# Fitting an antibody to the EIIB domain of GlvB

The surface covered by this antibody consisted of two loops, the strands beside them and a rim of helical residues. It belonged to the EIIB domain of GlvB, a phosphotransferase component from Shigella flexneri.

Target sequence: LDQAAGILQALGGVGNISSINNCATRLRIALHDMSQTLDDEVFKKLGAHGVFRSGDAIQVIIGLHVSQLREQLDSLINSHQSA

Starting antibody Fv: VH: QVQLQESGPGLVKPSQTLSLTCSFSGFSLSSDGSGVGWIRQPSGKGLEWLAHIDGRGYTAYNPSLKSRLTISKDTSKNQVSLKITSVTAADTAVYFCAHIYVSEGLEGYWGQGTLVTVSS VL: DIQMTQSTSSLSASVGDRVTITCRASQSIDDELNWYQQKPGKAVKLLIYYASNLQSGVPSRFSGSGSGTDYTLTISSLQQEDFATYFCQQINTGPWTFGQGTKLEIK

A model of the two together, with the target as the first chain:
Amino acid sequence: LDQAAGILQALGGVGNISSINNCATRLRIALHDMSQTLDDEVFKKLGAHGVFRSGDAIQVIIGLHVSQLREQLDSLINSHQSA
Amino acid sequence: QVQLQESGPGLVKPSQTLSLTCSFSGFSLSSDGSGVGWIRQPSGKGLEWLAHIDGRGYTAYNPSLKSRLTISKDTSKNQVSLKITSVTAADTAVYFCAHIYVSEGLEGYWGQGTLVTVSS
Amino acid sequence: DIQMTQSTSSLSASVGDRVTITCRASQSIDDELNWYQQKPGKAVKLLIYYASNLQSGVPSRFSGSGSGTDYTLTISSLQQEDFATYFCQQINTGPWTFGQGTKLEIK
């Protein structure tokens, strides 16, 4: 399964994402509703090295390839909105 | 115990290729949870990030130097290499390699550095 | 590139003093900042990651704080082994730029 597609689903789908960007190792995602996210173990099975939650923001530790993953997530979000 | 040691030629002539090796122990470079980075410090100046590579082979480079840099790994030897082509006096610096453990921080454990001088 | 400015290049202090070292980013970096200690001839040591998290094996007298563009490293009671140069590094947006350093010297 595509890591980006799995993470998108674990975040509660495209409609739950307010914004997404990244730092050196982590995705930074602002959400509309944190309660729509799946458990940390789902993210870890998808390859995450940790998950931090604060308010309406979630950080998912991906690793050094995180910008590549963020681009894949952007592409999936754009494809969903175009369809 | 995480340990890293840099090795290099000491002296390189302008226009040549500088080759550096980072030999390490105490961690495995076999997954995307671990990486090695290269950082340099010209004498009396600040630190400059150069490149990093992870255990799955993903690489990233400082864009100001990207056309001249190549980072690679040899997992069986616990080594990471950095090449810098077309060196000038501006490349004279102490070169450090560092372990990256993505769960805690970026460059968590560093080698002691190796001086490279570019001189005719 | 994000510029990291350490406004003080050198600072004198005595053993037992409380010392603060500051770092300013040219734009907001969302706490994505590390602090390092450098001594001549020795490996650089990570002290603090993500603004306030103490690296394993680092004494509790070191702490980090700040937000947005302004960040601080504090040593609560300076020890002889703490005389060194201290660097900040942002990890918000590549390339991962460093401050120019603050040298902490014995008074």
């Amino acid at each position: 399964l595509d890591q980006a597609a799995g993470i998108l689903q674990a975040l509660g789908g495209v409609g739950n994402i307010s914004s997404i960007n990244n730092c050196a190792t982590r995705l930074r995602i602002a959400l509309h509703d944190m309660s729509q996210t799946l458990d940390d173990e789902v993210f870890k099975k998808l390859g995450a090295h940790g998950v931090f939650r604060s308010g309406d923001a979630i950080q998912v530790i991906i690793g050094l390839h995180v910008s590549q993953l963020r681009e894949q997530l952007d592409s999936l979000i754009n494809s969903h909105q175009s369809a | 115990q995480v340990q890293l040691q840099e090795s290099g030629p000491g002296l390189v002539k302008p226009s040549q290729t500088l080759s550096l090796t980072c030999s390490f122990s105490g961690f495995s470079l076999s997954s995307d949870g671990s990486g090695v980075g290269w950082i340099r410090q010209p004498s009396g100046k600040g630190l400059e990030w150069l490149a990093h590579i992870d255990g799955r082979g993903y690489t990233a480079y400082n864009p100001s130097l990207k056309s001249r840099l190549t980072i690679s790994k040899d997992t069986s030897k616990n080594q990471v290499s950095l090449k810098i082509t077309s060196v000038t006096a501006a490349d004279t610096a102490v070169y450090f390699c560092a372990h990256i453990y993505v769960s805690e921080g970026l460059e968590g454990y560093w080698g002691q550095g190796t001086l490279v001088t570019v001189s005719s | 590139d994000i510029q990291m400015t350490q406004s003080t290049s050198s600072l004198s202090a005595s053993v037992g003093d409380r010392v603060t070292i500051t770092c300013r980013a040219s734009q907001s970096i969302d706490d994505e900042l590390n602090w390092y200690q450098q001594k001549p001839g020795k490996a650089v040591k990570l002290l603090i990651y993500y603004a306030s998290n103490l690296q394993s094996g680092v004494p509790s007298r070191f702490s980090g704080s700040g937000s947005g563009t302004d960040y601080t490293l504090t040593i609560s009671s300076l020890q002889q082994e703490d005389f060194a140069t201290y660097f900040c590094q942002q990890i918000n947006t590549g390339p991962w730029t460093f401050g120019q350093g603050t040298k902490l010297e014995i008074k």

Binder residues carry H: for the heavy chain or L: for the light chain, and target residues have no prefix. Numbering is sequential along each chain. All structures and outcomes here were predicted by a model and have not been verified by measurement.

## Step 1

H:Gly33 to Gln, H:Gly35 to Leu, H:His52 to Trp and H:Tyr58 to Trp enlarged four residues. The first had grazed His49, and the others lay near or against Leu64. With these mutations, predicted binding weakened greatly. H:Trp58 reached Gln68 but left Leu64, as did H:Ile100, possibly through crowding.

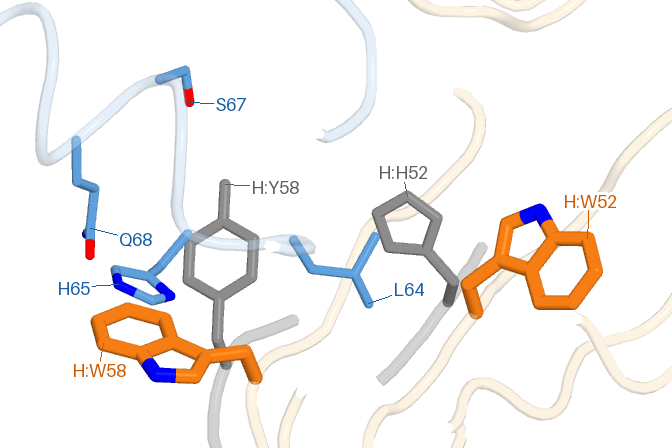
H:Tyr58 to Trp and H:His52 to Trp, with old side chains gray, new ones orange, and target Leu64, His65, Ser67 and Gln68 blue. Each close-up shows one of several predicted models, with close polar atoms joined by dashes; the description keeps to bonds found in a majority of the models.

## Step 2

H:Asp32 to Thr, H:Gly33 to Tyr, H:His52 to Asp and L:Trp96 to Ile altered residues facing His49, Leu64 and Ala24. Computed affinity fell far below that of the starting design. The model found no reliable placement, leaving the cause unknown.

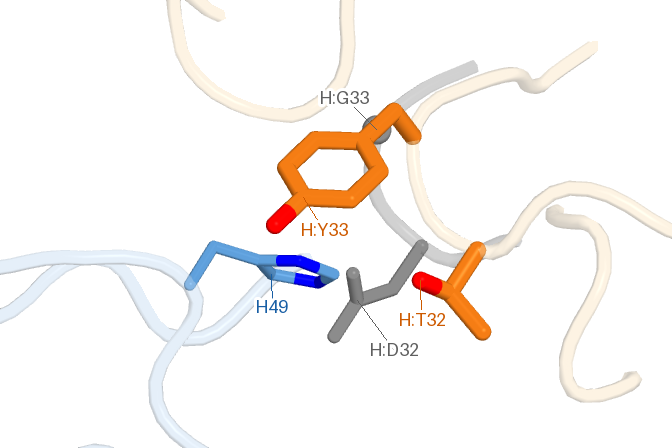
H:Asp32 to Thr and H:Gly33 to Tyr near His49, with the old binder overlaid on the new pose.

## Step 3

H:Asp32 to Thr, H:His52 to Trp and L:Glu32 to Val replaced partners of His49, Leu64 and Arg28, respectively. The set sharply weakened modelled binding. H:Thr32 made no hydrogen bond to His49 and L:Val32 no salt bridge to Arg28, losses that may have outweighed the tryptophan's added packing against Ala24.

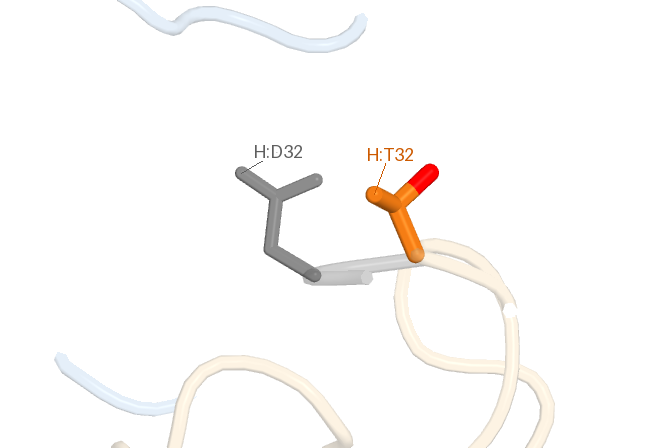
H:Asp32 to Thr, with the old binder overlaid and no target residue close enough to draw.

## Step 4

L:Tyr50 to Gln and L:Ile91 to Phe changed a tyrosine hydrogen-bonded to Thr25 and Arg26 and an isoleucine whose backbone bonded to Ala24. With this pair, predicted binding dropped steeply. The pose was too uncertain to interpret.

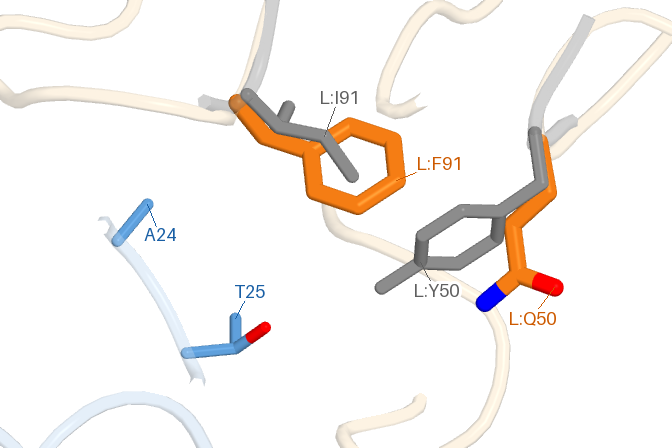
L:Tyr50 to Gln and L:Ile91 to Phe near Ala24 and Thr25, with the old binder overlaid.

## Step 5

H:Asp32 to Gln, H:Leu106 to Phe and L:Asn92 to Asp changed residues that bonded to His49, leaned on Ala24 and brushed Arg28, respectively. Expected affinity showed a large decline. L:Asp92 formed a salt bridge with Arg28, but H:Gln32 and H:Ser103 lacked the earlier hydrogen bonds to His49, perhaps the greater loss.

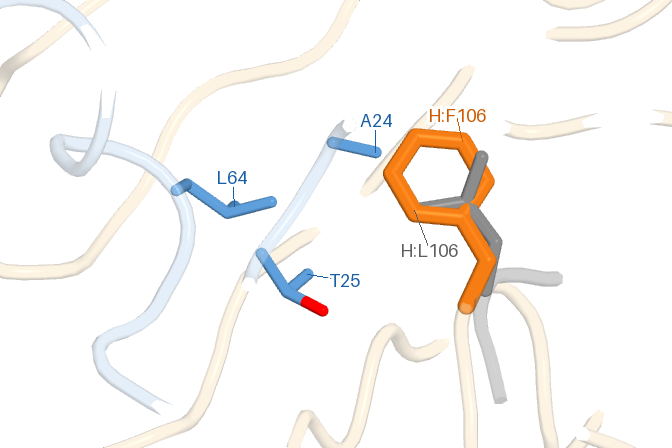
H:Leu106 to Phe beside Ala24, Thr25 and Leu64.

## Step 6

H:Gly33 to Ala added a methyl group to a residue that grazed His49. The mutation slightly improved predicted binding and was kept. Unchanged contacts offered no explanation, although alanine may have steadied the loop, being less flexible than glycine.

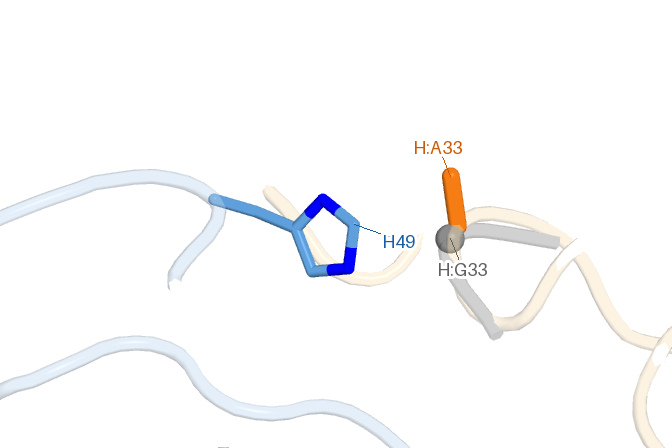
H:Gly33 to Ala beside His49.

## Step 7

L:Trp96 to Ile replaced a ring resting on Ala24. With this mutation, modelled binding weakened greatly. Isoleucine still met Ala24, but L:Asp30 lost its salt bridge to Arg28 and H:Tyr58 left Leu64. The larger side chain may have helped seat both chains.

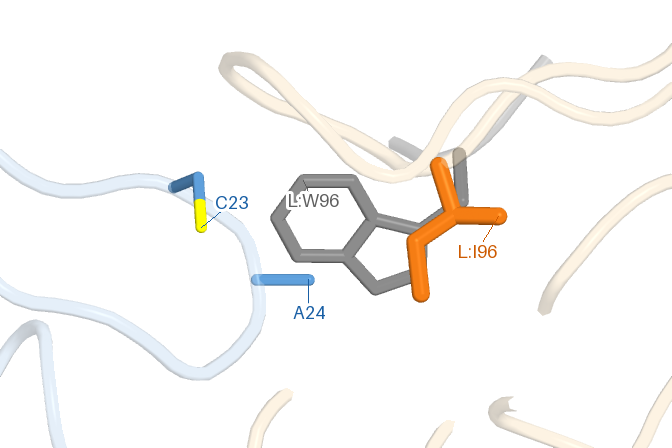
L:Trp96 to Ile beside Cys23 and Ala24.

## Step 8

H:Arg56 to Ala and H:Thr59 to Ile changed residues with no lasting target contact. Computed affinity stayed near that of the best design so far, and neither was kept. Both remained unengaged, and the salt bridge from L:Asp30 to Arg28 disappeared, suggesting that its loss alone did not explain step 7.

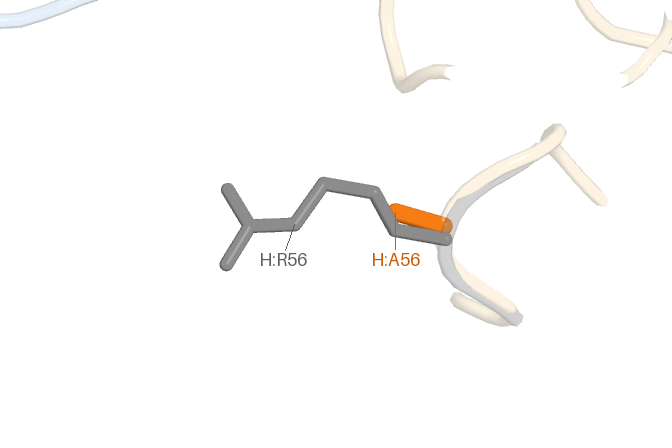
H:Arg56 to Ala, with no target residue close enough to draw.

## Step 9

H:Asp32 to Ser and H:Ile100 to Leu altered a hydrogen-bond partner of His49 and a packing partner of Leu64. The pair greatly weakened predicted binding. Both interactions survived, while H:His52 left Leu64 and H:Ala33 settled against His49. These modest changes did not explain so large a fall.

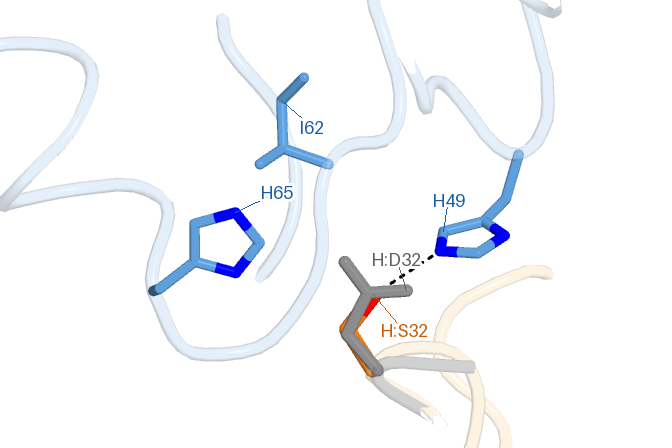
H:Asp32 to Ser beside His49, Ile62 and His65.

## Step 10

H:Asp32 to Ser returned alongside H:Ser103 to Gly, H:Gly105 to Glu and L:Asn92 to Tyr. The first two residues had hydrogen-bonded to His49, the third had no steady partner, and the fourth skimmed Cys23 and Arg28. With these mutations, predicted binding improved, and all four were kept.

The pose shifted. H:Ser32 bonded to His49 and the Ile62 backbone, while L:Tyr92 lay against Cys23 and Arg28 and made a backbone hydrogen bond with Ala24. Given step 9, the serine's value probably depended on its surroundings, and no single mutation could be credited.

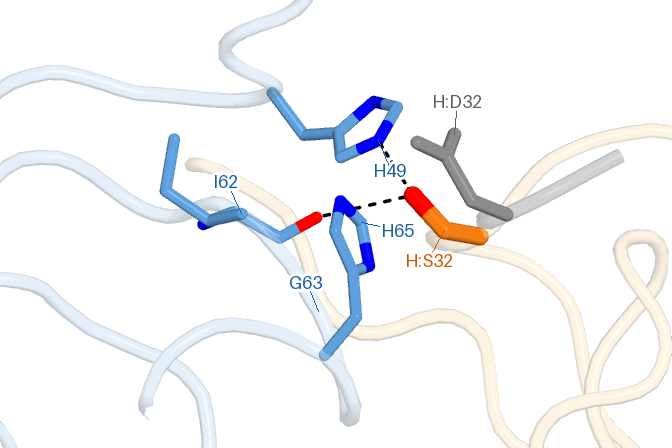
H:Asp32 to Ser beside His49, Ile62, Gly63 and His65.

## Step 11

H:Ser34 to Val, H:Thr59 to Ile, H:Ile100 to Leu and L:Thr93 to Ser changed residues that at most brushed Leu64 or Ala24. Expected affinity scarcely departed from the best design so far, and none was kept. The replacements stayed peripheral, which probably explained the tolerance, although H:His52 left Leu64.

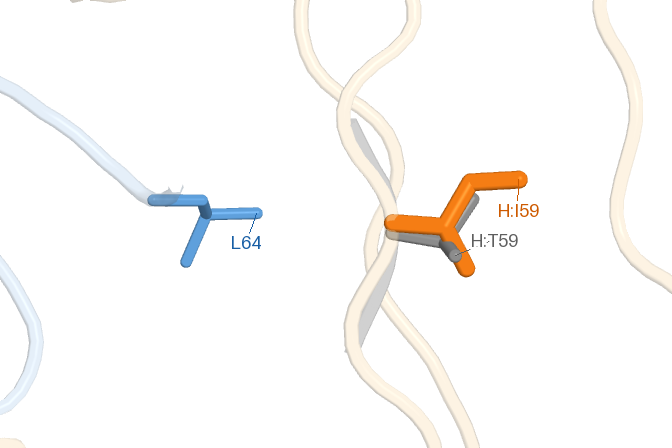
H:Thr59 to Ile near Leu64.

## Step 12

H:Tyr58 to Asn, L:Thr93 to Phe and L:Trp96 to Gln replaced a ring covering Leu64 and His65 and two neighbors of Ala24. The combination weakened modelled binding. L:Phe93 reached Cys23, but H:Asn58 lost Leu64 and L:Gln96 lost Ala24. Smaller, polar amides were probably poor partners for these nonpolar residues.

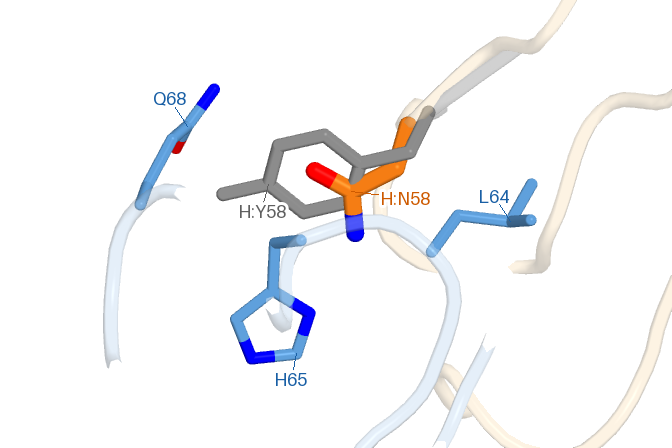
H:Tyr58 to Asn near Leu64, His65 and Gln68.

## Step 13

H:Ser31 to His and H:Ala33 to Ile, both beside His49, accompanied H:Glu104 to Leu and L:Asp30 to Tyr. The two acids had formed salt bridges with Lys44 and Arg28, respectively. With these mutations, predicted binding fell sharply. Lost charge pairing was a plausible cause, but no dependable pose emerged to support it.

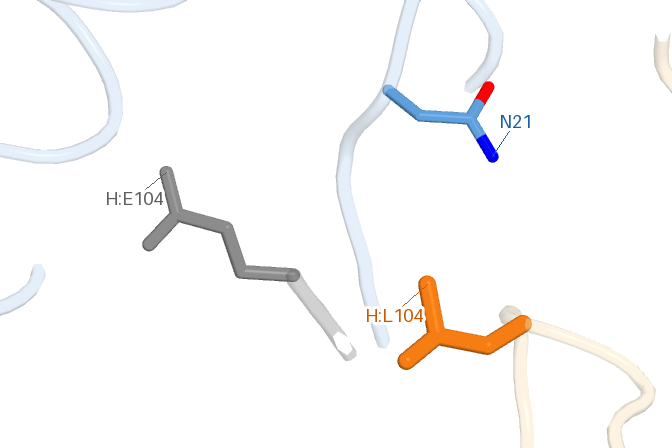
H:Glu104 to Leu near Asn21, with the old binder overlaid.

## Step 14

L:Ile91 to Leu, L:Thr93 to Ser and L:Gly94 to Phe changed three residues that only grazed Ala24. Computed affinity rose slightly over the best design so far, and all were kept. L:Phe94 spanned Ala24 and Leu64, while L:Trp96 left Ala24. A ring joining the two nonpolar spots may have helped, though it was not tested alone.

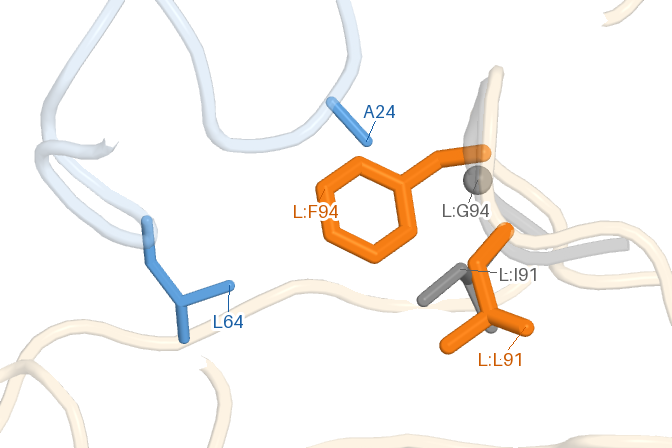
L:Gly94 to Phe and L:Ile91 to Leu near Ala24 and Leu64.

## Step 15

H:Ser32 to Leu, H:Tyr58 to Ser, H:Val102 to Tyr and H:Glu104 to Leu came next. The serine and glutamate had bonded to His49, the tyrosine had covered Leu64 and His65, and the valine had brushed Ile61. The set weakened predicted binding. H:Tyr102 gained packing against His49 and Gly63, apparently too little to repay the lost His49 hydrogen bonds, Lys44 salt bridge and ring contact with His65.

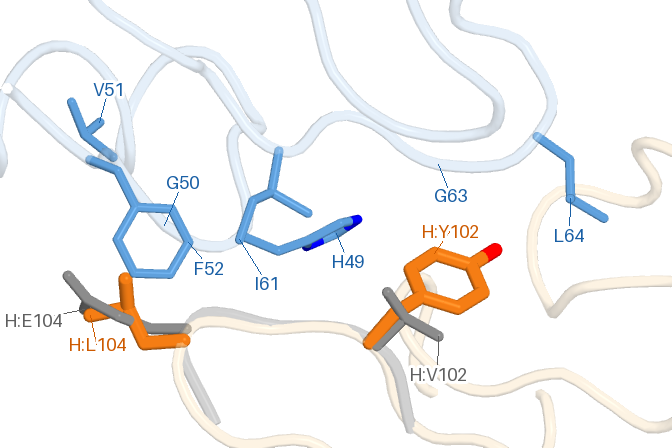
H:Glu104 to Leu and H:Val102 to Tyr near His49, Gly50, Phe52 and Gly63.

## Step 16

H:Ser32 to Asn, H:Ile53 to Val and L:Phe94 to Met changed a partner of His49 and Ile62, a loose neighbor of Leu64, and the ring spanning Ala24 and Leu64. With these mutations, modelled binding held roughly steady, and none was kept. H:Asn32 traded hydrogen bonds for packing against His49 and His65, and L:Met94 made only faint contact. Renewed packing of H:Ala60 against Leu64 may have partly compensated.

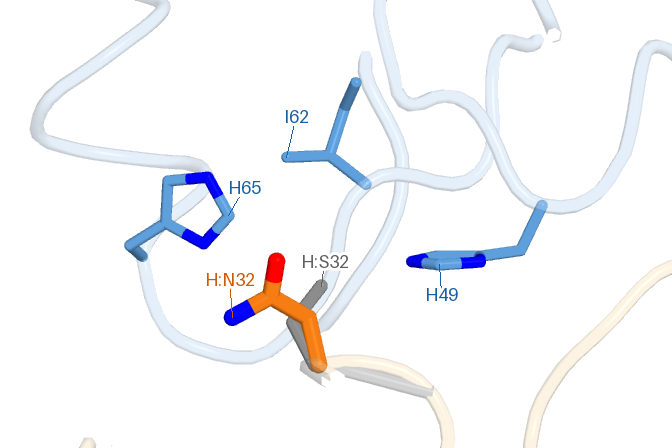
H:Ser32 to Asn beside His49, Ile62 and His65.

## Step 17

H:Ile100 to Leu and H:Val102 to Leu altered one residue without a steady partner and another that skimmed Thr25, His49 and Ile61. Expected affinity improved over the best design so far, and both were kept. The contacts were unchanged and did not explain the gain, which might have come from packing within the loop.

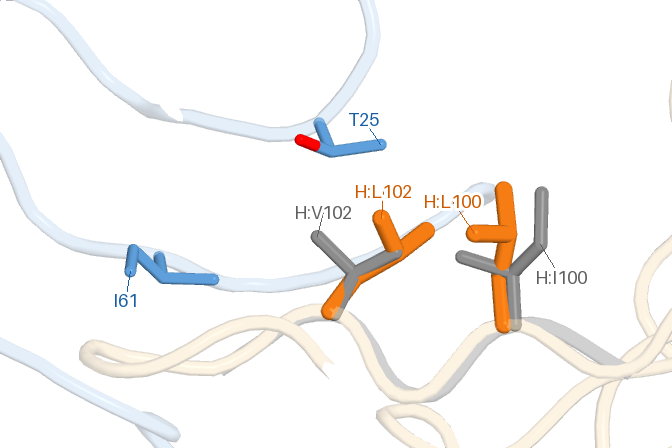
H:Val102 to Leu and H:Ile100 to Leu near Thr25 and Ile61.

## Step 18

H:Ser34 to Val changed a residue with no lasting target contact. The mutation weakened predicted binding. Valine reached Leu64, but H:Ser32 and H:Ala33 lost their hydrogen bonds to the target, suggesting a displaced loop. Valine had been tolerated among the mutations of step 11, so its cost seemed to depend on context.

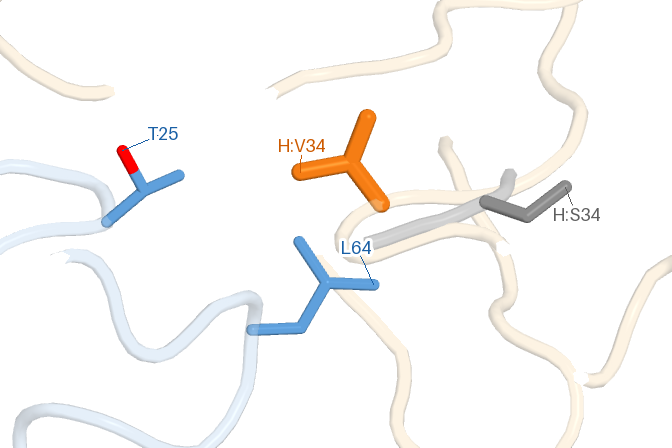
H:Ser34 to Val near Thr25 and Leu64, with the old binder overlaid.

## Step 19

H:Ser34 to Pro and H:Thr59 to Ile changed the same unengaged serine and a threonine that grazed Leu64. Computed affinity declined steeply from the best design so far. Proline also met Leu64, and the same hydrogen bonds vanished. Its rigid backbone may have distorted the loop further.

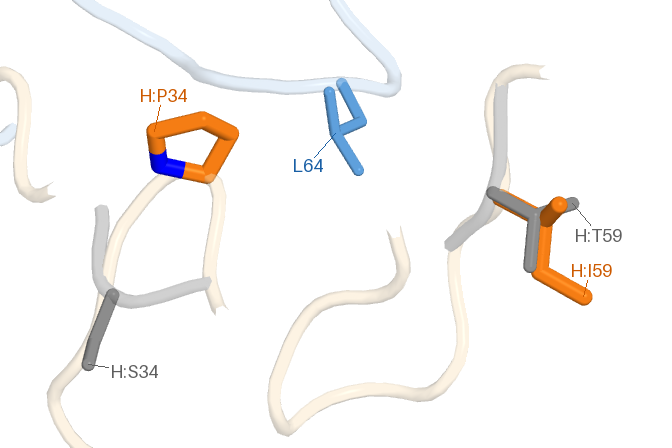
H:Ser34 to Pro and H:Thr59 to Ile near Leu64, with the old binder overlaid.

## The resulting design

The best design overall came from step 17 and also carried the mutations of steps 6, 10 and 14. It was predicted to bind far better than the start, with a confidently modelled interface.

Final sequence: VH: QVQLQESGPGLVKPSQTLSLTCSFSGFSLSSSASGVGWIRQPSGKGLEWLAHIDGRGYTAYNPSLKSRLTISKDTSKNQVSLKITSVTAADTAVYFCAHLYLGEELEGYWGQGTLVTVSS VL: DIQMTQSTSSLSASVGDRVTITCRASQSIDDELNWYQQKPGKAVKLLIYYASNLQSGVPSRFSGSGSGTDYTLTISSLQQEDFATYFCQQLYSFPWTFGQGTKLEIK

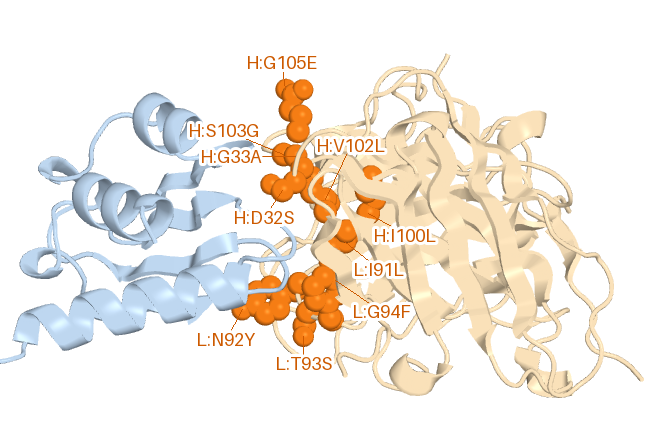
The whole final complex, with the target pale blue, the binder pale orange and side chains that differ from the start as orange spheres.

## What this target wanted from a binder

The predictions favored aromatic cover for the two target loops: H:His52 and H:Tyr58 against Leu64, L:Phe94 between Leu64 and Ala24, and L:Tyr92 against Cys23 and nearby Arg28. Around His49, they favored the small residues H:Ser32 and H:Ala33, which supplied hydrogen bonds, as did the backbone of H:Glu104. Acids matched the target's basic residues, with L:Asp30 at Arg28, L:Glu32 at Arg26 and Arg28, and H:Glu104 at Lys44 despite the like charge of Asp40. Leucines at H:100 and H:102 were favored as a pair, with little direct contact.

The predictions disfavored shrinking L:Trp96, as well as combinations that replaced H:Tyr58 or removed the salt-bridging acids. They also argued against valine or proline at H:34 in the final design, where extra contact with Leu64 came at the expense of hydrogen bonds around His49.